The surface this binder covers is a largely hydrophobic patch on a response regulator from Psychrosphaera. One helix of the target forms most of it, a second helix and two loops complete it, and charged side chains line its edges. The binder is a 68-residue miniprotein that lays two helices across the patch.

Target sequence: MKKIKILLVDDEEFNFEMLALSLGERFELCYVSSGQKALQKTIVNKPDILLLDVCMPGIDGYDTCRLLKNTPETSQIPVIMLSGLEAETDKKEGFAAGCDDYVTKPFDMTELIEKIERYTVKKK

Starting binder: SMSMEEKLRFKTRPLPRNIARLEREIAETRESDMDGKDKEEEIASLERKIVESIITFEKNAAYVIENN

Predicted starting complex, target first:
Amino acid sequence: MKKIKILLVDDEEFNFEMLALSLGERFELCYVSSGQKALQKTIVNKPDILLLDVCMPGIDGYDTCRLLKNTPETSQIPVIMLSGLEAETDKKEGFAAGCDDYVTKPFDMTELIEKIERYTVKKK
Amino acid sequence: SMSMEEKLRFKTRPLPRNIARLEREIAETRESDMDGKDKEEEIASLERKIVESIITFEKNAAYVIENN
């Protein structure tokens, strides 16, 4: 049975290490460390969902989300934004950039898994 | 499921390694030519990352233990 494929875009590798240990048997988890590499990785990897950090050096999460949603090959892939900033102000900018949902870091693993399944189960 | 050996590795290695990296970055920032105000902000940011790493580790560990 093919696992749901998640692409994590986050400049802190520790976050990938933690998610890989907790999610790796349930989901197929892939990783890039920058927004600059996210589009190409998404096109090649074809994930079922993206987890996209807001605060990254270079291209931030909002610009990355806009790029993904404005690119026909990737525009239909659900995007959950991950933020350590104040939720209300970041939510407005995230949804304006086209994201599908939002989770505040440090996130609750149960909440994160429920959201991943919500956006991937609906498409099946 | 995660084996007992994997659970022990989860609890004992990733967090100390990440904290050591962040403390080294703080020391490097203190020794840099960065402007004093920018230096203070960078150190504060790195210190917040240490706290975030601890909380992230604890949340992931609790999930793994409860689901294995």

Every structure and outcome here comes from computational prediction, and none has been checked by experiment.

At the start, the target's Phe14, Met18 and Leu21 lie against the binder's first helix, with Phe14 and Met18 also meeting the second. That second helix continues past the target's Pro106, Ser22, Met109 and Ile113. At the edges, binder Arg21 and Lys49 form salt bridges with target Glu12, and binder Tyr63 hydrogen-bonds to target Arg26. Each step mutates the working design, meaning the best binder so far, and is judged against it.

Step 1 pairs F10A with N60Y, and the modelled interaction gets weaker. Binder Phe10 had covered target Met18 and Leu21, while binder Asn60 sat against target Met18 and Met109 and hydrogen-bonded to Ser22. The variant cannot be placed reliably, so its contacts are unknown. Alanine may leave a hollow, or tyrosine may crowd a site suited to a small polar group. The starting binder remains the working design.

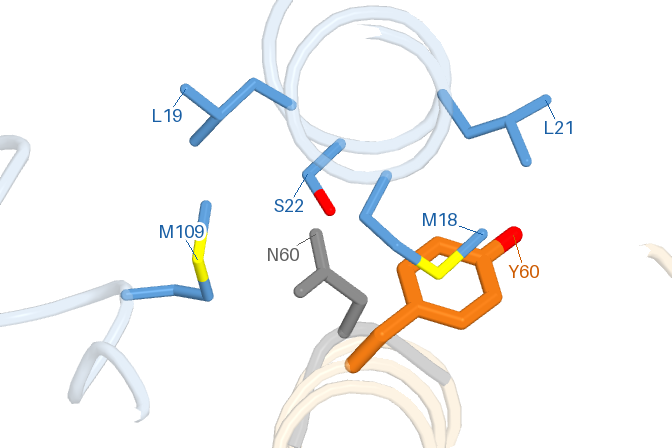
N60Y near target Met18, Leu19, Leu21, Ser22 and Met109, with the old side chain in gray, the new one in orange and target residues in blue. Only one of the repeated predictions is pictured each time, with dashes for its possible hydrogen bonds; the text goes by what most predictions agree on, which may be fewer bonds.

With P14Y and K49N in step 2, the modelled interaction becomes much weaker. Pro14, in the binder's first helix, had rested on target Phe14 and Met18, and Lys49, in its second, had paired with target Glu12. Asparagine has no charge to sustain that bridge, and tyrosine needs far more room than proline. With no trustworthy pose, the two effects cannot be separated, and both mutations are dropped.

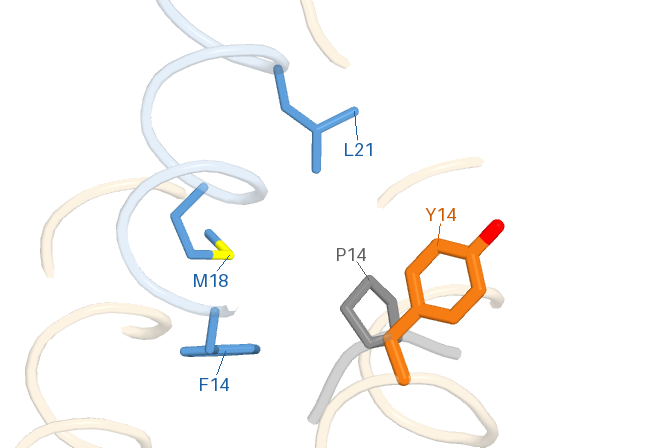
P14Y beside target Phe14, Met18 and Leu21.

Step 3 introduces K11M and K59R, which make the modelled interaction much stronger. Binder Lys11 had no stable partner, whereas methionine lies across target Met18, Leu21 and Ser22, a plausible fit for a flexible, nonpolar chain. Binder Lys59 had hydrogen-bonded to the backbone of target Pro106; arginine, with more donor groups, reaches the backbone of Phe107 too. Binder Lys7 also gains a salt bridge to target Glu25, and binder Pro14 a contact with target Glu17. Both mutations enter the working design and share the credit.

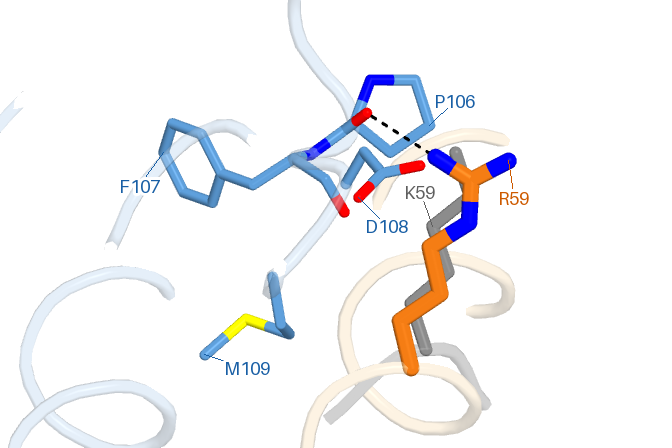
K59R alongside target Pro106, Phe107, Asp108 and Met109.

After S1E, R21G and F57K in step 4, the modelled interaction is far weaker, and all three are discarded. Binder Ser1 had touched target Glu25, binder Arg21 had bridged to target Glu12, and binder Phe57 had lain against target Met18. No dependable pose emerges, but each change has a possible cost: glutamate brings like charges together, glycine removes a bridge and loosens a helix, and lysine puts a charge beside a nonpolar residue.

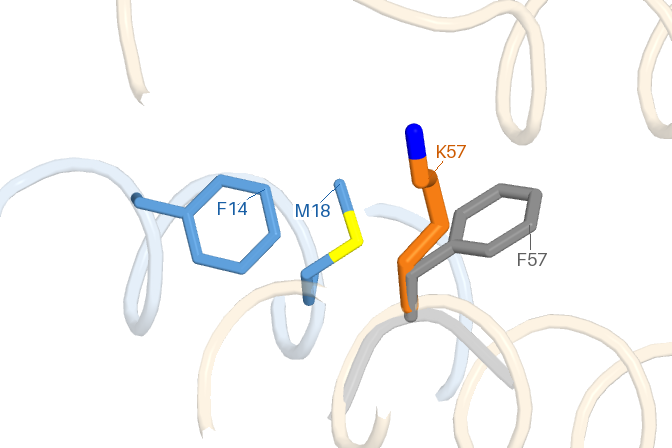
F57K near target Phe14 and Met18, with the variant laid onto the earlier design's pose.

Step 5 combines L15F, R48K and R59K, and the modelled interaction weakens sharply. Binder Leu15 had touched target Phe14, while binder Arg48 had no lasting contact. Returning binder position 59 to lysine presumably gives up the second backbone hydrogen bond, and phenylalanine may be too bulky at 15. The variant's placement is too uncertain to check either idea, and the working design stands.

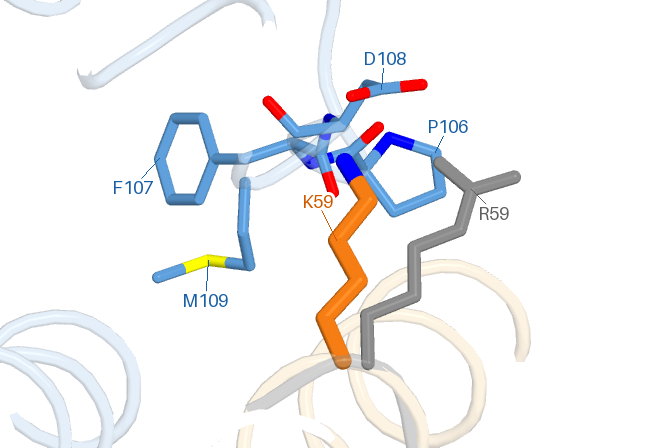
R59K near target Pro106, Phe107, Asp108 and Met109, with the variant laid onto the earlier design's pose.

M2E, alone in step 6, weakens the modelled interaction. Met2, in the binder's opening loop, had only grazed target Leu21 and Glu25, and glutamate holds no contact there. Binder Lys7, Met11 and Asn60 also lose packing against target Glu25, Met18 and Met109, respectively. Repulsion from target Glu25 may shift the binder slightly. Methionine stays.

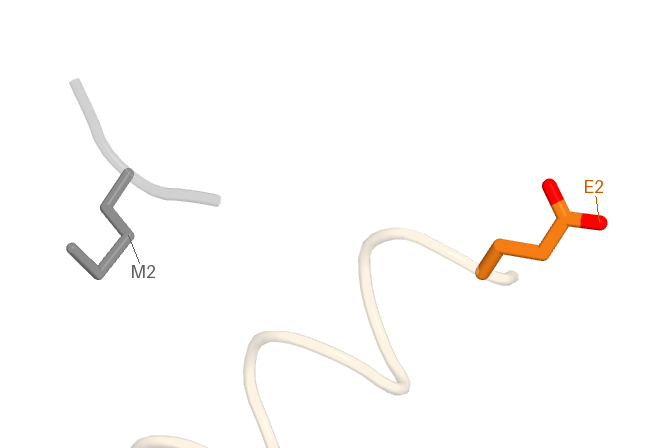
M2E, with the old binder laid onto the new pose and no target residue close enough to draw.

Step 7 makes the single mutation P14H, and the modelled interaction grows much stronger. The contacts do not explain this: proline had lain against target Phe14, Glu17 and Met18, while histidine only brushes the first two, and binder Lys7 and Phe57 each lose a packing contact. Proline cannot donate a backbone hydrogen bond, so replacing it may steady the first helix. If so, that benefit was not enough in step 2, where tyrosine came with K49N. His14 joins the working design.

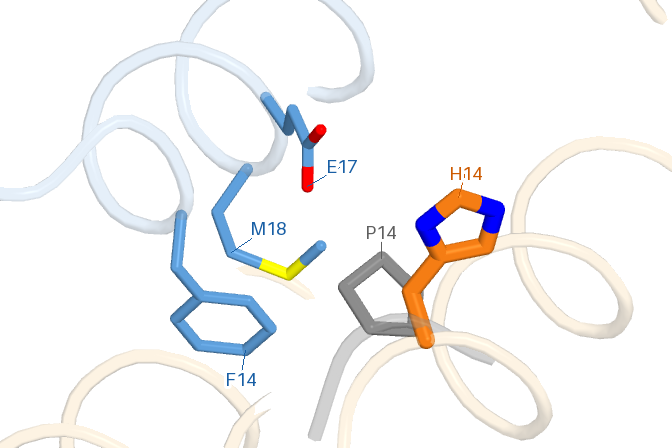
P14H beside target Phe14, Glu17 and Met18.

L15W and I55L follow in step 8, leaving the modelled interaction much weaker. The new binder residues keep their predecessors' partners, Trp15 meeting target Phe14 and Leu55 meeting target Pro106. Elsewhere, binder Glu52 trades its contact with Pro106 for a salt bridge to target Lys105, and binder Met11 and Arg59 lose packing against target Ser22 and Phe107. A large ring at 15 may disturb the fit, consistent with step 5, though neither ring is tested alone. The pair is set aside.

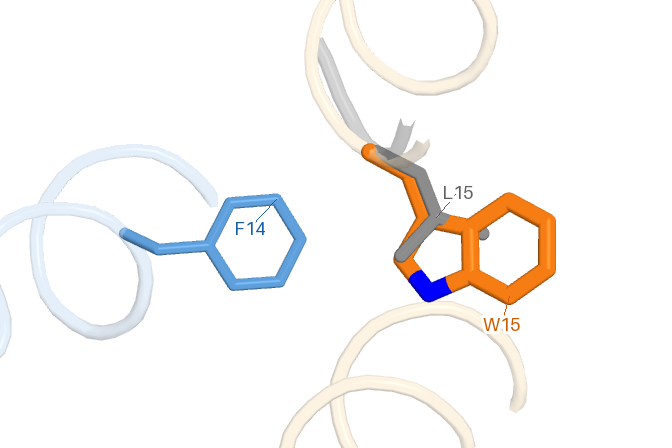
L15W next to target Phe14.

In step 9, R13I, E23K and E31A leave the modelled interaction essentially unchanged. All three lie in the binder's first helix and have no persistent target contact before or after, which probably explains the tolerance. Small shifts elsewhere, including closer contact from binder His14, bring no net gain, and none of the three is kept.

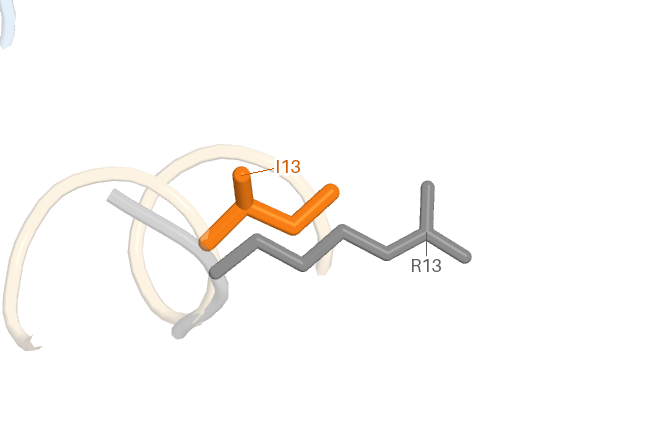
R13I, with no target residue close enough to draw.

Step 10 brings Y63I and N68Y, and a weaker modelled interaction. Binder Tyr63 had spanned target Ser22, Leu23, Met109 and Ile113 and hydrogen-bonded to Arg26. Isoleucine, shorter and without a hydroxyl, retains only Ser22 and Met109. At the binder's tail, residue 68 skims target Glu25 either way, and Asn67 gains a hydrogen bond to the backbone of target Ser22. The lost reach at 63 need not be the cause, since two residues change together. Neither is adopted.

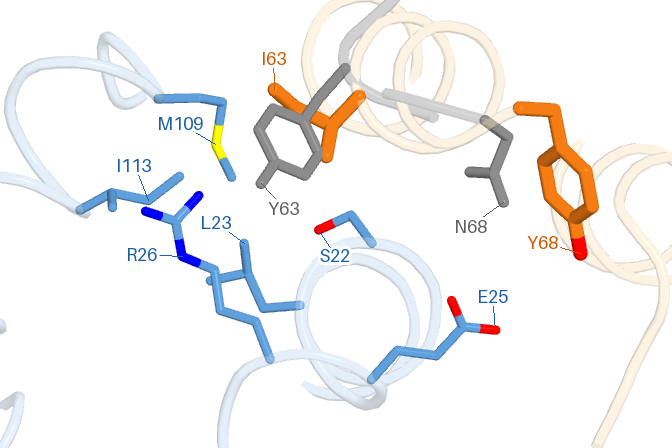
Y63I and N68Y with target Ser22, Leu23, Glu25, Arg26, Met109 and Ile113.

The modelled interaction also gets weaker with R13I, I43V and R59Y in step 11. Binder positions 13 and 43 stay clear of the target, which points toward 59. Tyrosine there leans on target Pro106 and Phe107 but makes neither of arginine's backbone hydrogen bonds, suggesting that this loop prefers hydrogen-bond donors to bulk. The working design keeps its arginine and takes none of the three.

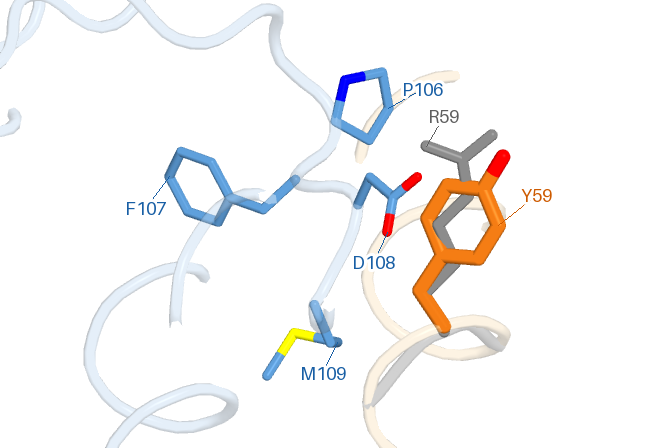
R59Y alongside target Pro106, Phe107, Asp108 and Met109.

Step 12 tries K37Y, and the modelled interaction stays about the same. Neither lysine nor tyrosine at this position in the binder's second helix engages the target, so the ring has nothing to cover. Lysine is retained.

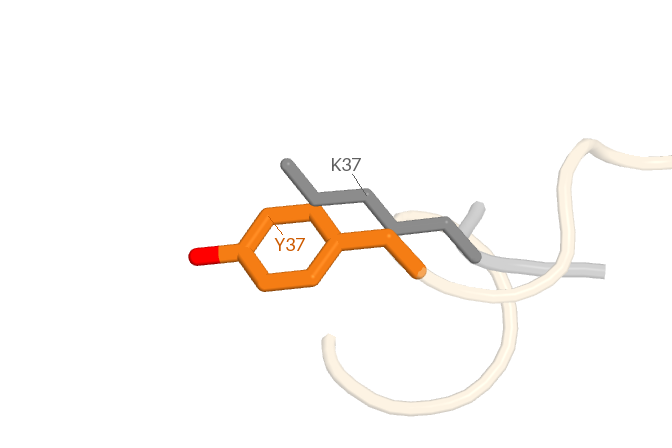
K37Y, with no target residue near enough to be shown.

F10L, E25L and E52A together make the modelled interaction stronger in step 13. Binder Leu10 preserves phenylalanine's contact with target Leu21, binder position 25 stays out of the interface, and binder Ala52 retreats to a faint touch on target Pro106. Binder His14 now settles against target Phe14, Glu17 and Met18, although binder Lys49 loses its bridge to target Glu12 and binder Arg59 its packing against Phe107. Smaller side chains may let the helices seat better, but no single mutation can be credited. All three are carried forward.

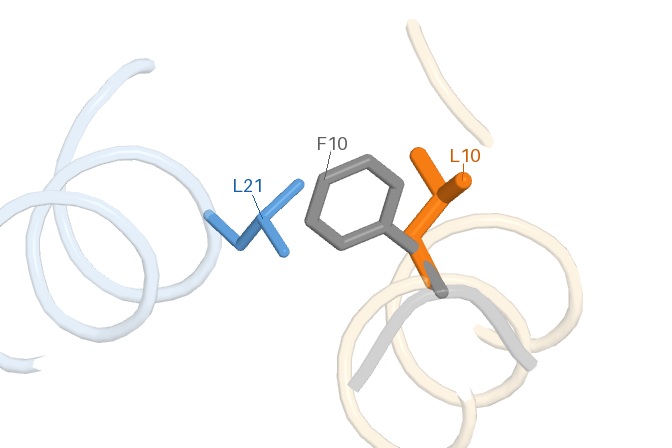
F10L next to target Leu21.

Step 14 applies M2H, A52Y and S53L; the modelled interaction comes out weaker. Binder Tyr52 presses on target Pro106, and binder Leu53 adds target Glu12 to serine's contact with Phe14. Meanwhile, binder His2 only skims target Leu21, which methionine had covered, and binder Lys49 parts from Glu12. The added bulk may crowd the second helix, or losing methionine may matter, as in step 6. The working design is unchanged.

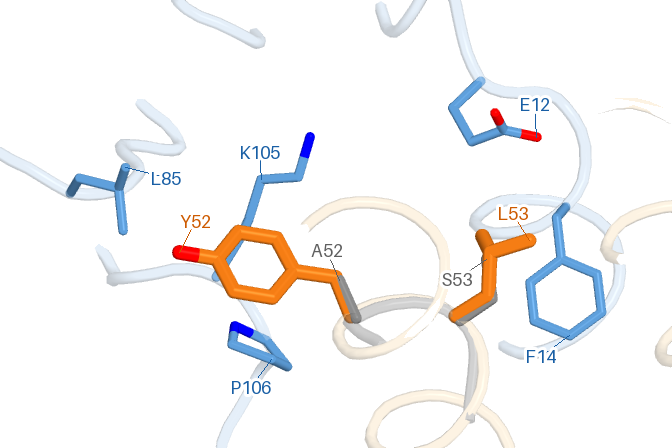
A52Y and S53L with target Glu12, Phe14, Leu85, Lys105 and Pro106.

With L10R and F57L, step 15 yields a far weaker modelled interaction and no credible pose. Binder Leu10 and Phe57 had covered target Leu21 and Met18, respectively. Arginine would bring a charge to a nonpolar spot, and leucine would offer methionine less surface than a ring. Either could be responsible, and both are rejected.

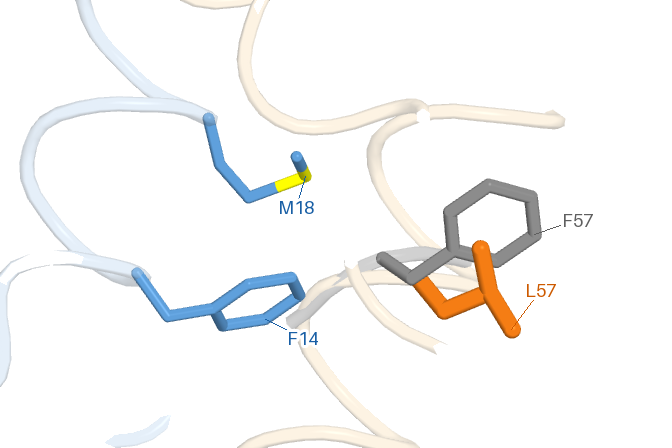
F57L near target Phe14 and Met18, with the variant laid onto the earlier design's pose.

I55V and Y63L, in step 16, make little difference to the modelled interaction. Binder Val55 still meets target Pro106, and binder Arg59 regains packing against target Phe107. Binder Leu63 keeps only target Ser22 and Met109, just as isoleucine did in step 10. Tyrosine's extra contacts therefore look dispensable in this setting and cannot by themselves explain that earlier decline. The pair is not carried forward.

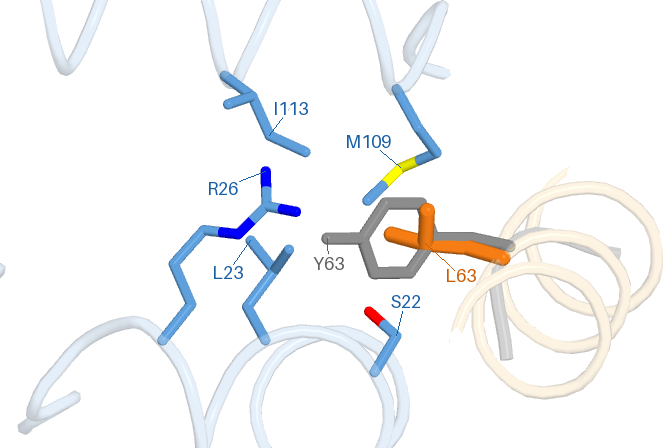
Y63L with target Ser22, Leu23, Arg26, Met109 and Ile113.

Step 17 combines K7Q, L10Y and R59Q, and the modelled interaction weakens. Binder Gln7 exchanges the salt bridge to target Glu25 for a hydrogen bond to the backbone of Leu21, a residue that binder Tyr10 still touches. Binder Gln59 merely grazes the target loop from Pro106 to Met109. Losing arginine's hydrogen bonds is a plausible cause, and the restored bridge from binder Lys49 to target Glu12 does not make up the difference. These mutations are left out.

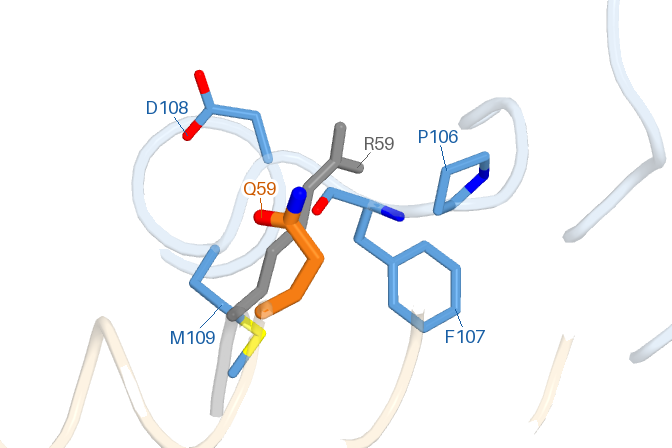
R59Q alongside target Pro106, Phe107, Asp108 and Met109.

The best design overall is the one from step 13, carrying F10L, K11M, P14H, E25L, E52A and K59R. Its modelled interaction is much stronger than the starting binder's, and its interface is predicted with confidence.

Final binder: SMSMEEKLRLMTRHLPRNIARLERLIAETRESDMDGKDKEEEIASLERKIVASIITFERNAAYVIENN

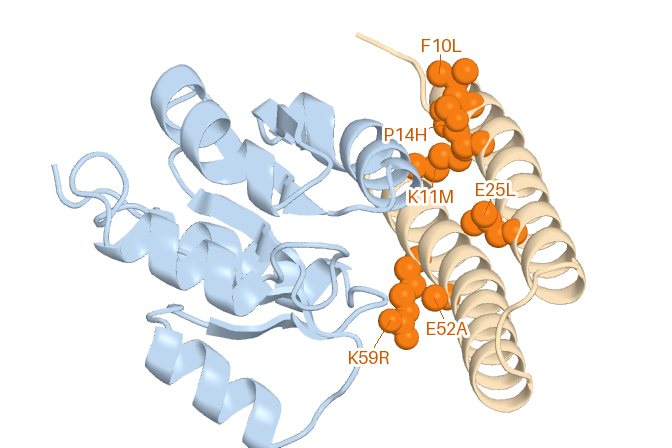
The whole final complex, with the target in pale blue, the binder in pale orange and side chains that differ from the start as orange spheres.

The predictions favor a binder that covers target Phe14, Met18 and Leu21 with well-fitted, mostly nonpolar side chains: binder Met2, Leu10, Met11, Leu15 and Phe57, supported by the small, polar Asn18, Ser53 and Thr56. Histidine is clearly preferred to proline at binder position 14, the only gain traced to a single mutation. Along the second helix, binder Asn60 hydrogen-bonds to target Ser22, while positions 55 and 63 supply hydrophobic contact to target Pro106 and Met109, with some latitude in size.

At the edges, the predictions favor arginine at binder position 59, donating hydrogen bonds to the backbone of target Pro106 and Phe107, and positive charges at binder positions 7 and 21, facing target Glu25 and Glu12. They argue against glutamate at binder position 2 and, less directly because those mutations came in groups, against charge at 10 or 57, large rings at 15, 52 or 60, and giving up Arg59. Steps that change only residues away from the interface bring no predicted gain.